Engineer: The target is an IrrE N-terminal-like domain-containing protein, and the sequence used, possibly a single domain, is: MGYYTTAEIVKIVNKLIDRCGTRDPYKVAKELGINVIYRNFDKQRGAYKVILKNRFVFLKNGMHPVVEQIVLWHEIGHDILHRQEAVAVGGFKEFNIFDMRENRMEYEANIFASQASLPDDTILEYIENGYDIQQIARAMCSDINLIALKVDTLIAQGYQLRKQEHQNDFLKYSKKI

The starting design is a 65-residue minibinder: SQKHEPLDRKDIEMLKALIREVKRKVDALEASGEDPGELRELQGLYSIFTARLPQAEEELAEREA

Modelled complex:
């Protein structure tokens, strides 16, 4: 059972970005005092761990730069939303940060990464130009599920968008509603 | 507002022990030449912890002054 709503996470991310003045997750991590270290993971893309009150993000070597930024945002999300839980369970291990079926805290970290990596105006412009979530994900080298989460954050902010629940669903507002 | 949570005396002793263990592992990997990725990771941890230790000791001394 998570204790953050989508709207709460959106506010937290927006305040963080406003305070830091950047959407560059490396600069944000530095501002927060998070240590970023690269590790030779086999399948895992990242990990968040607290060692003697020092906060670490471990990143897999060799990821596509856009994917690496999304993974880093996801782990920053754990620092801000789930630090106490990370201490209790010995950190988080991220095999696939886009698989949201198994863990509420991972879902919250993905909403965090979605809001942080995908500016509202950028996504709204794609939607106005008729893109579906698959097309947006390809254009931005992002994950389909992350784009779907971004649409959820926009709906939570009051935008009149249709949630895409199947491939090829249209995202634009239905005038009949 | 603090970037770091302060370390107490027990934390500092544990940090010193961790630095020694990380250094032992770094030395072993440098000698063997086996895993340059793990070596780079451990060197990063060593750098971070060895920079943190004197800061934490100075901060503790100031709190107890």
């Amino acid at each position: 059972m998570g204790y953050y709503t989508t709207a709460e996470i959106v506010k937290i991310v927006n305040k963080l970005i406003d305070r830091c003045g950047t959407r560059d997750p490396y600069k944000v991590a530095k501002e927060l005092g998070i240590n970023v270290i690269y590790r030779n993971f086999d399948k895992q893309r990242g990990a968040y761990k607290v060692i003697l009150k020092n906060r670490f993000v471990f990143l897999k070597n060799g990821m596509h730069p856009v994917v690496e930024q999304i993974v880093l945002w996801h782990e920053i999300g754990h620092d801000i939303l789930h630090r106490q839980e990370a201490v209790a369970v010995g950190g988080f291990k991220e095999f696939n940060i886009f698989d949201m079926r198994e863990n509420r805290m991972e879902y919250e970290a993905n909403i965090f990464a979605s809001q942080a990596s995908l500016p509202d105006d950028t996504i709204l412009e794609y939607i106005e130009n008729g893109y579906d979530i698959q097309q947006i994900a390809r254009a931005m080298c992002s994950d389909i599920n992350l784009i779907a989460l971004k649409v959820d954050t926009l709906i939570a902010q009051g935008y009149q968008l249709r949630k895409q629940e199947h491939q090829n669903d249209f995202l634009k507002y239905s005038k009949k509603i | 507002s603090q970037k770091h949570e302060p370390l107490d005396r027990k934390d500092i002793e544990m940090l010193k022990a961790l630095i020694r263990e990380v250094k032992r592992k770094v030395d072993a990997l440098e000698a063997s030449g086996e895993d340059p990725g793990e070596l780079r990771e451990l060197q990063g941890l060593y750098s971070i912890f060895t920079a943190r230790l004197p800061q934490a000791e100075e901060e503790l001394a100031e709190r107890e002054a």

Where does it sit?

Analyst: Against target strands bearing I37, R39, I51, F56 and F58, and a target loop bearing L52 and K53. The binder's second helix covers the strands, while its opening loop and first helix meet that loop. All structures here, and every verdict on binding, come from computation rather than measurement.

Engineer: Compare each mutant with the incumbent, the best design so far. What does L45F do in the binder's second helix?

Analyst: Predicted affinity falls. Leucine nestles among target I37, F56 and F58. A phenylalanine ring may be too bulky there, but the mutant cannot be placed reliably, so that explanation is tentative.

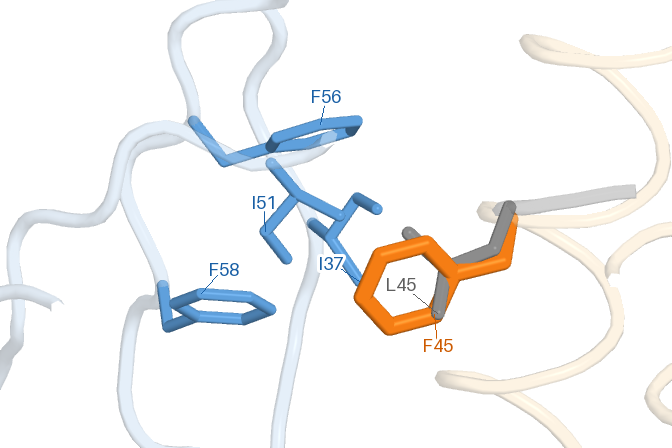
L45F beside target I37, I51, F56 and F58, with the old side chain gray, the new one orange and target residues blue. Here and below, any dashes link polar atoms that lie close in one sampled model; the description keeps to bonds found in a majority of the models.

Engineer: And D11E, in the first helix?

Analyst: Computed binding goes up, making this the incumbent. Both acids lie against target K53 and form a salt bridge with it. Glutamate's extra carbon may allow a more comfortable pairing, although binder L18 loses contact with target L52.

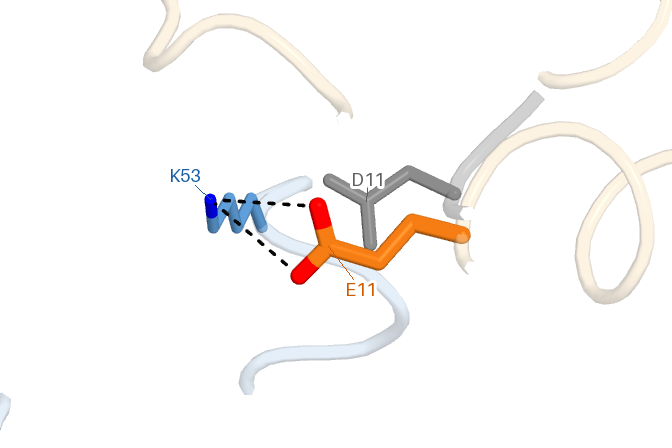
D11E next to target K53.

Engineer: What about E5D in the opening loop?

Analyst: It is predicted to be damaging, so E5 stays. Either side chain rests against target K53, and the charge is unchanged. Shorter reach may matter, but the contacts do not explain the loss.

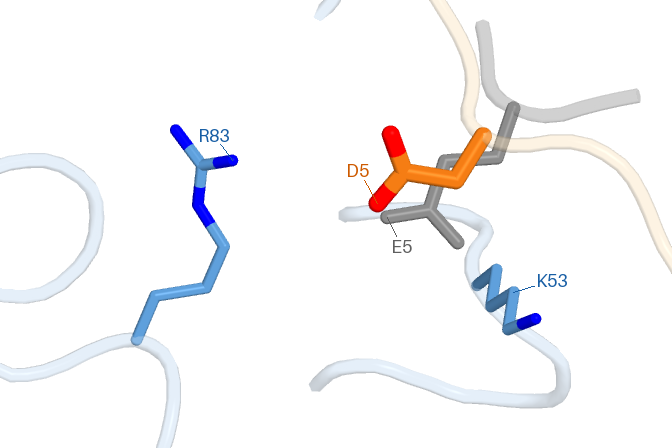
E5D with target K53 and R83.

Engineer: How does E41F fare in the second helix?

Analyst: This mutant is expected to be a stronger binder and is carried forward. Phenylalanine gives up a salt bridge to target R39 but still touches it and target I37, and now reaches target F58. Binder E38 takes over the bridge, while binder L18 and L45 meet target F95. The ring probably covers this largely nonpolar patch better than an acid can.

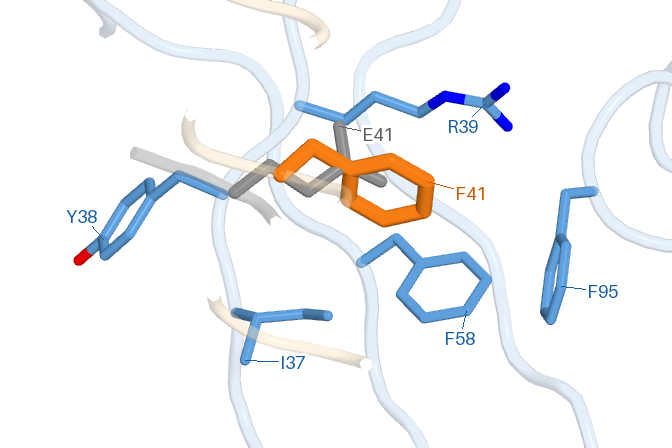
E41F among target I37, Y38, R39, F58 and F95.

Engineer: And L42Q, next door?

Analyst: Predicted affinity rises, and Q42 joins the incumbent. Leucine contacts target F92, whereas glutamine only grazes target R39, and binder L18 and L45 let go of target F95. Those losses do not explain a gain, though they suggest that these two target rings are dispensable.

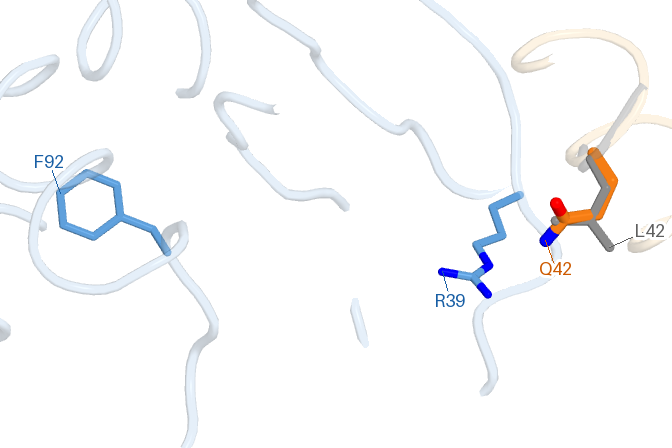
L42Q with target R39 and F92.

Engineer: Further along that helix, what happens with F49Q?

Analyst: Computed binding goes down, and F49 is retained. Its ring lies against target I51, N54 and F56. Glutamine instead hydrogen-bonds to target N54, which binder R52 also comes to rest on. That apparently cannot repay the lost hydrophobic contact.

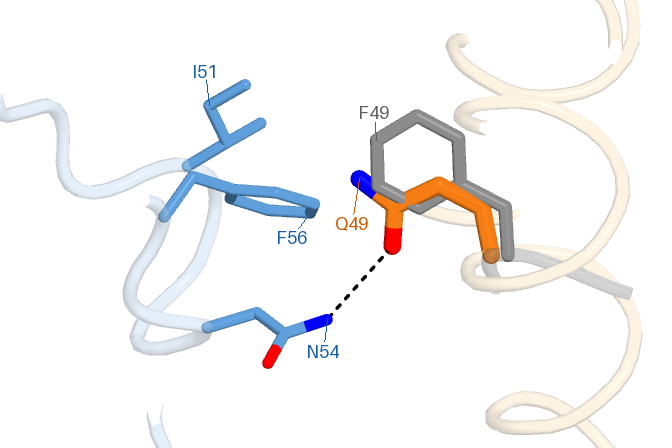
F49Q facing target I51, N54 and F56.

Engineer: What does L15Y do in the first helix?

Analyst: It is expected to give a weaker binder, so leucine remains. Tyrosine preserves the contact with target L52 and adds a hydrogen bond to target N54. Fitting the larger ring, or stripping water from its hydroxyl, may cost more than the bond returns.

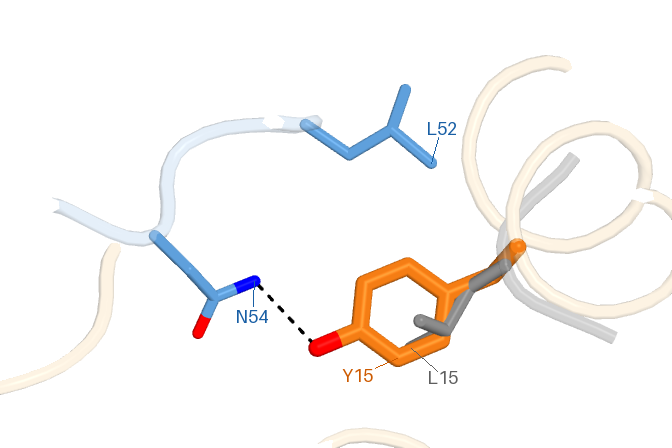
L15Y near target L52 and N54.

Engineer: And P6D in the opening loop?

Analyst: Predicted affinity falls sharply, and the incumbent stands. The proline's backbone hydrogen-bonds to target K53, while aspartate finds no lasting partner. Binder K3 also loses its contact with target G33 and its backbone bond to target R55, and binder E5 leaves target K53. Proline restricts backbone motion, so it plausibly holds this whole stretch in position.

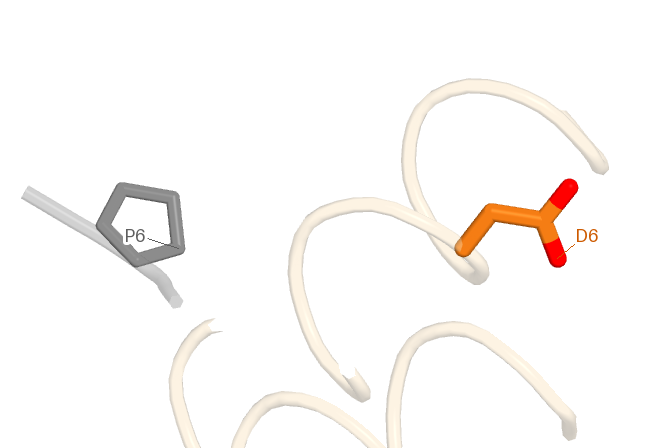
P6D, with the old binder overlaid on the new pose and no target residue near enough to draw.

Engineer: How about R52Y in the second helix?

Analyst: The mutation is predicted to be damaging and is dropped. Tyrosine settles against target N54, which arginine only brushes. However, binder K3 disengages from target G33 and R55, and binder E11 sits less closely against target K53. The local gain may come at the expense of the fit elsewhere.

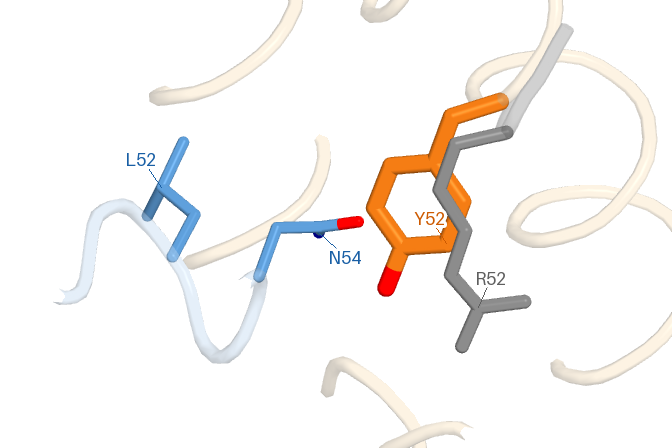
Binder R52Y beside target L52 and N54.

Engineer: Back in the opening loop, what of E5Q?

Analyst: It is predicted to be tolerated, with essentially no change, so the incumbent keeps E5. Glutamine leans on target K53 as glutamate does. Taken with E5D, this suggests that length matters more here than negative charge.

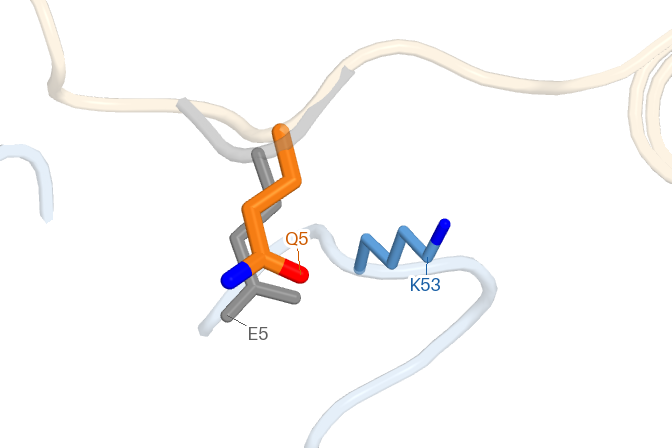
E5Q alongside target K53.

Engineer: What happens when L7I in that loop accompanies F41Y in the second helix?

Analyst: Computed binding goes down steeply, and neither is kept. Isoleucine still meets target K53. Tyrosine maintains the contacts with target I37, R39 and F58 and adds a hydrogen bond to that arginine, while binder I48 reaches target I37. These contacts do not account for the drop, and neither mutation can be blamed alone.

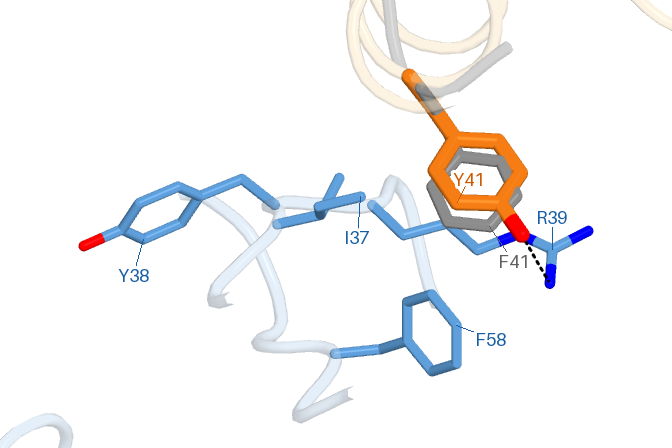
F41Y among target I37, Y38, R39 and F58.

Engineer: And K3N with L7I, both in the opening loop?

Analyst: The pair is expected to make a weaker binder and is set aside. Binder K3 touches target G33 and bonds through its backbone to target R55, but asparagine only skims them. Isoleucine leaves target K53 for a faint contact with target L52. The loop seems to loosen, through either mutation or both.

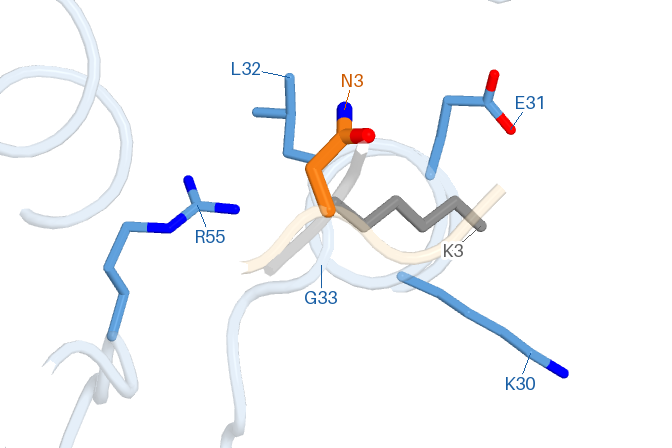
K3N near target K30, E31, L32, G33 and R55.

Engineer: What about F41Y with L45I in the second helix?

Analyst: Predicted affinity falls a long way, leaving the incumbent in place. Tyrosine still meets target I37, R39 and F58, isoleucine still meets target I37, F56 and F58, and binder I48 gains target I37. The contacts leave the loss unexplained. Both mutants containing Y41 fare very poorly, which casts suspicion on its hydroxyl, but neither isolates it.

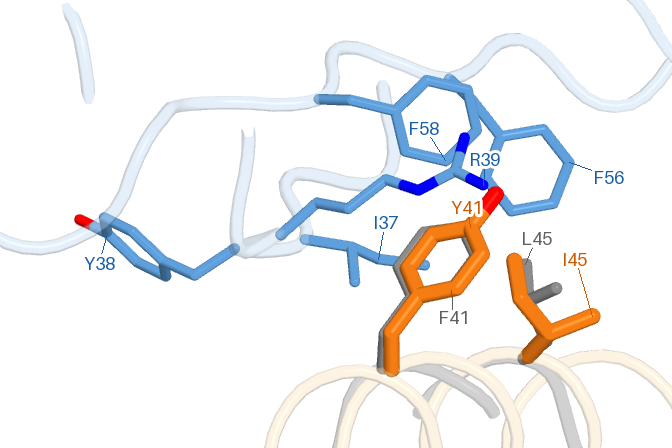
F41Y and L45I with target I37, Y38, R39, F56 and F58.

Engineer: How does E5R do together with D35E, in the loop between the helices?

Analyst: Computed binding goes down, so both are discarded. Arginine stays against target K53 but brings positive charge near target R83. Meanwhile, the light touch of binder D35 on target N40 disappears with glutamate. Repulsion is a reasonable guess, though D35E may contribute.

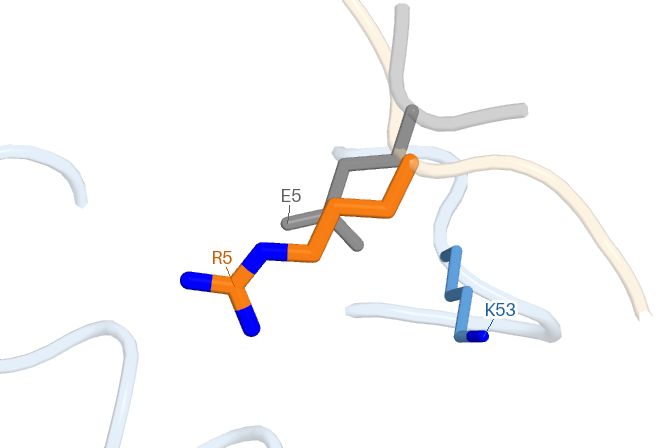
E5R beside target K53.

Engineer: And E11D in the first helix with I48Y in the second?

Analyst: That combination is predicted to be severely damaging and is not adopted. Aspartate retains the salt bridge to target K53 but loses the snug contact. Tyrosine keeps isoleucine's partners, target N35 and F56, and hydrogen-bonds to target N35 and N54, yet binder L45 parts from target I37 and F56. The ring may wedge the helix away, compounding the return to the less favored D11.

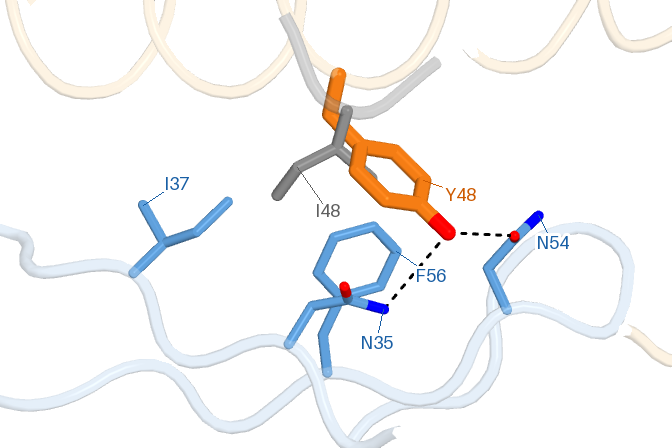
I48Y among target N35, I37, N54 and F56.

Engineer: What does F41A do on its own?

Analyst: It is expected to yield a much weaker binder, so F41 stays. Alanine scarcely reaches target I37, Y38 and R39, and misses target F58. Binder D35 gains a hydrogen bond to target N40, while binder K3 loses its backbone bond to target R55. As with E41F, the inference is that this patch needs a broad nonpolar cover.

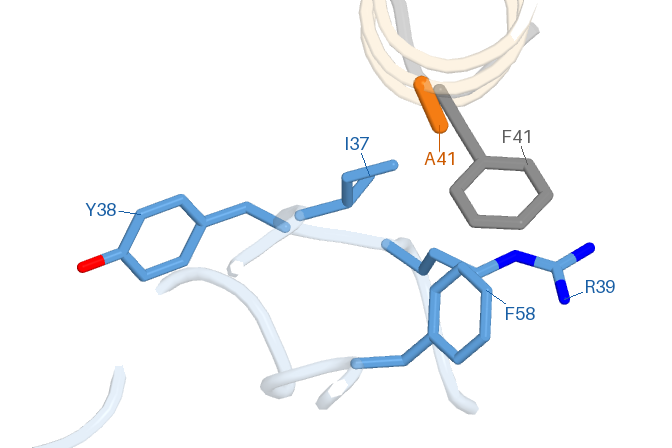
F41A facing target I37, Y38, R39 and F58.

Engineer: How about E11D with I48L?

Analyst: Predicted affinity falls heavily, and the incumbent holds. Aspartate again keeps only the salt bridge to target K53. Leucine touches target N35 and F56 as isoleucine does, but binder L45 loses target I37. Both the shorter acid and the altered shape at binder position 48 could contribute.

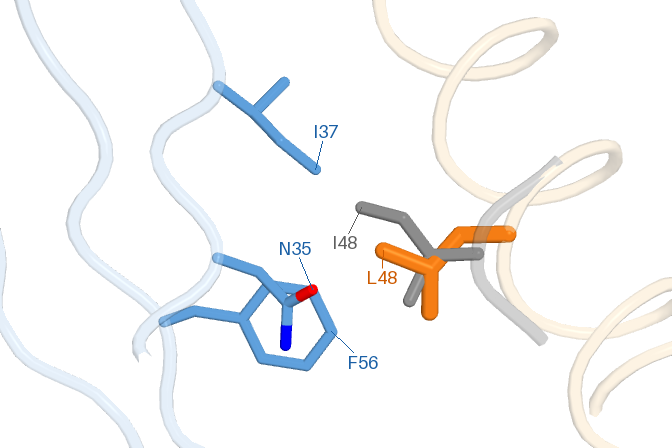
I48L with target N35, I37 and F56.

Engineer: And M14Q in the first helix with I48V in the second?

Analyst: Together they are predicted to be advantageous, and both enter the incumbent. Glutamine lies against target L52 as methionine does, and valine preserves the contacts with target N35 and F56. A smaller side chain may seat the helix more easily, or glutamine may suit a partly exposed position. The unchanged partners cannot tell us which mutation helps.

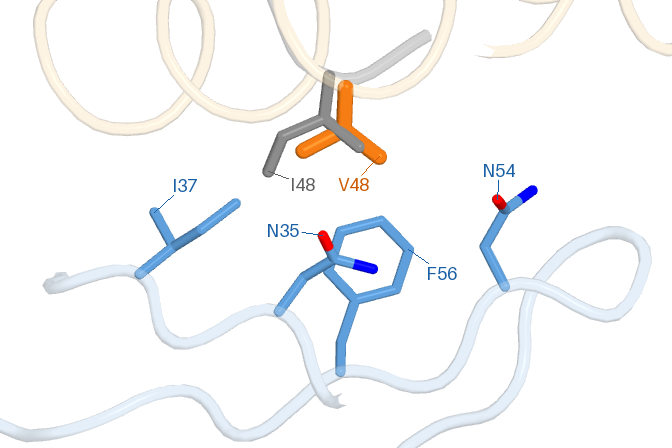
I48V near target N35, I37, N54 and F56.

Engineer: Which design comes out best overall?

Analyst: The one carrying D11E, M14Q, E41F, L42Q and I48V. Its interface is modelled with confidence, and its predicted binding is far stronger than the start's. Its sequence is: SQKHEPLDRKEIEQLKALIREVKRKVDALEASGEDPGELRFQQGLYSVFTARLPQAEEELAEREA

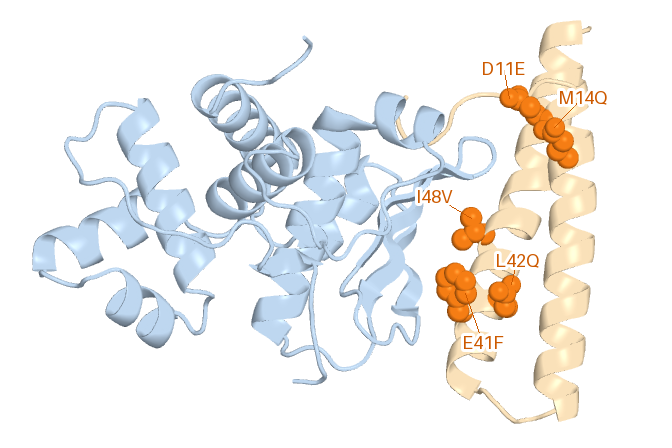
The whole final complex, with the target pale blue, the binder pale orange and side chains that differ from the start as orange spheres.

Engineer: So what does this target want from a binder?

Analyst: The predictions favor a closely fitted hydrophobic face on the second helix. That means phenylalanine at binder position 41 over target I37, R39 and F58, leucine at 45 among target I37, F56 and F58, and phenylalanine at 49 against target I51 and F56. Binder E38 supplies the charge partner for target R39, and glutamine is preferred to leucine at binder position 42. Compact V48 and polar Q14 are supported only as a pair.

Around target L52 and K53, the predictions favor binder L15, the longer acid at binder position 11, proline at 6 to steady the backbone contacts, and glutamate or glutamine at 5. They argue against shortening binder residue 5, shrinking 41, enlarging 45 or making 49 polar. They also discourage adding tyrosine just to gain a hydrogen bond or contact, since every mutant that introduces one, alone or with another mutation, has lower computed binding.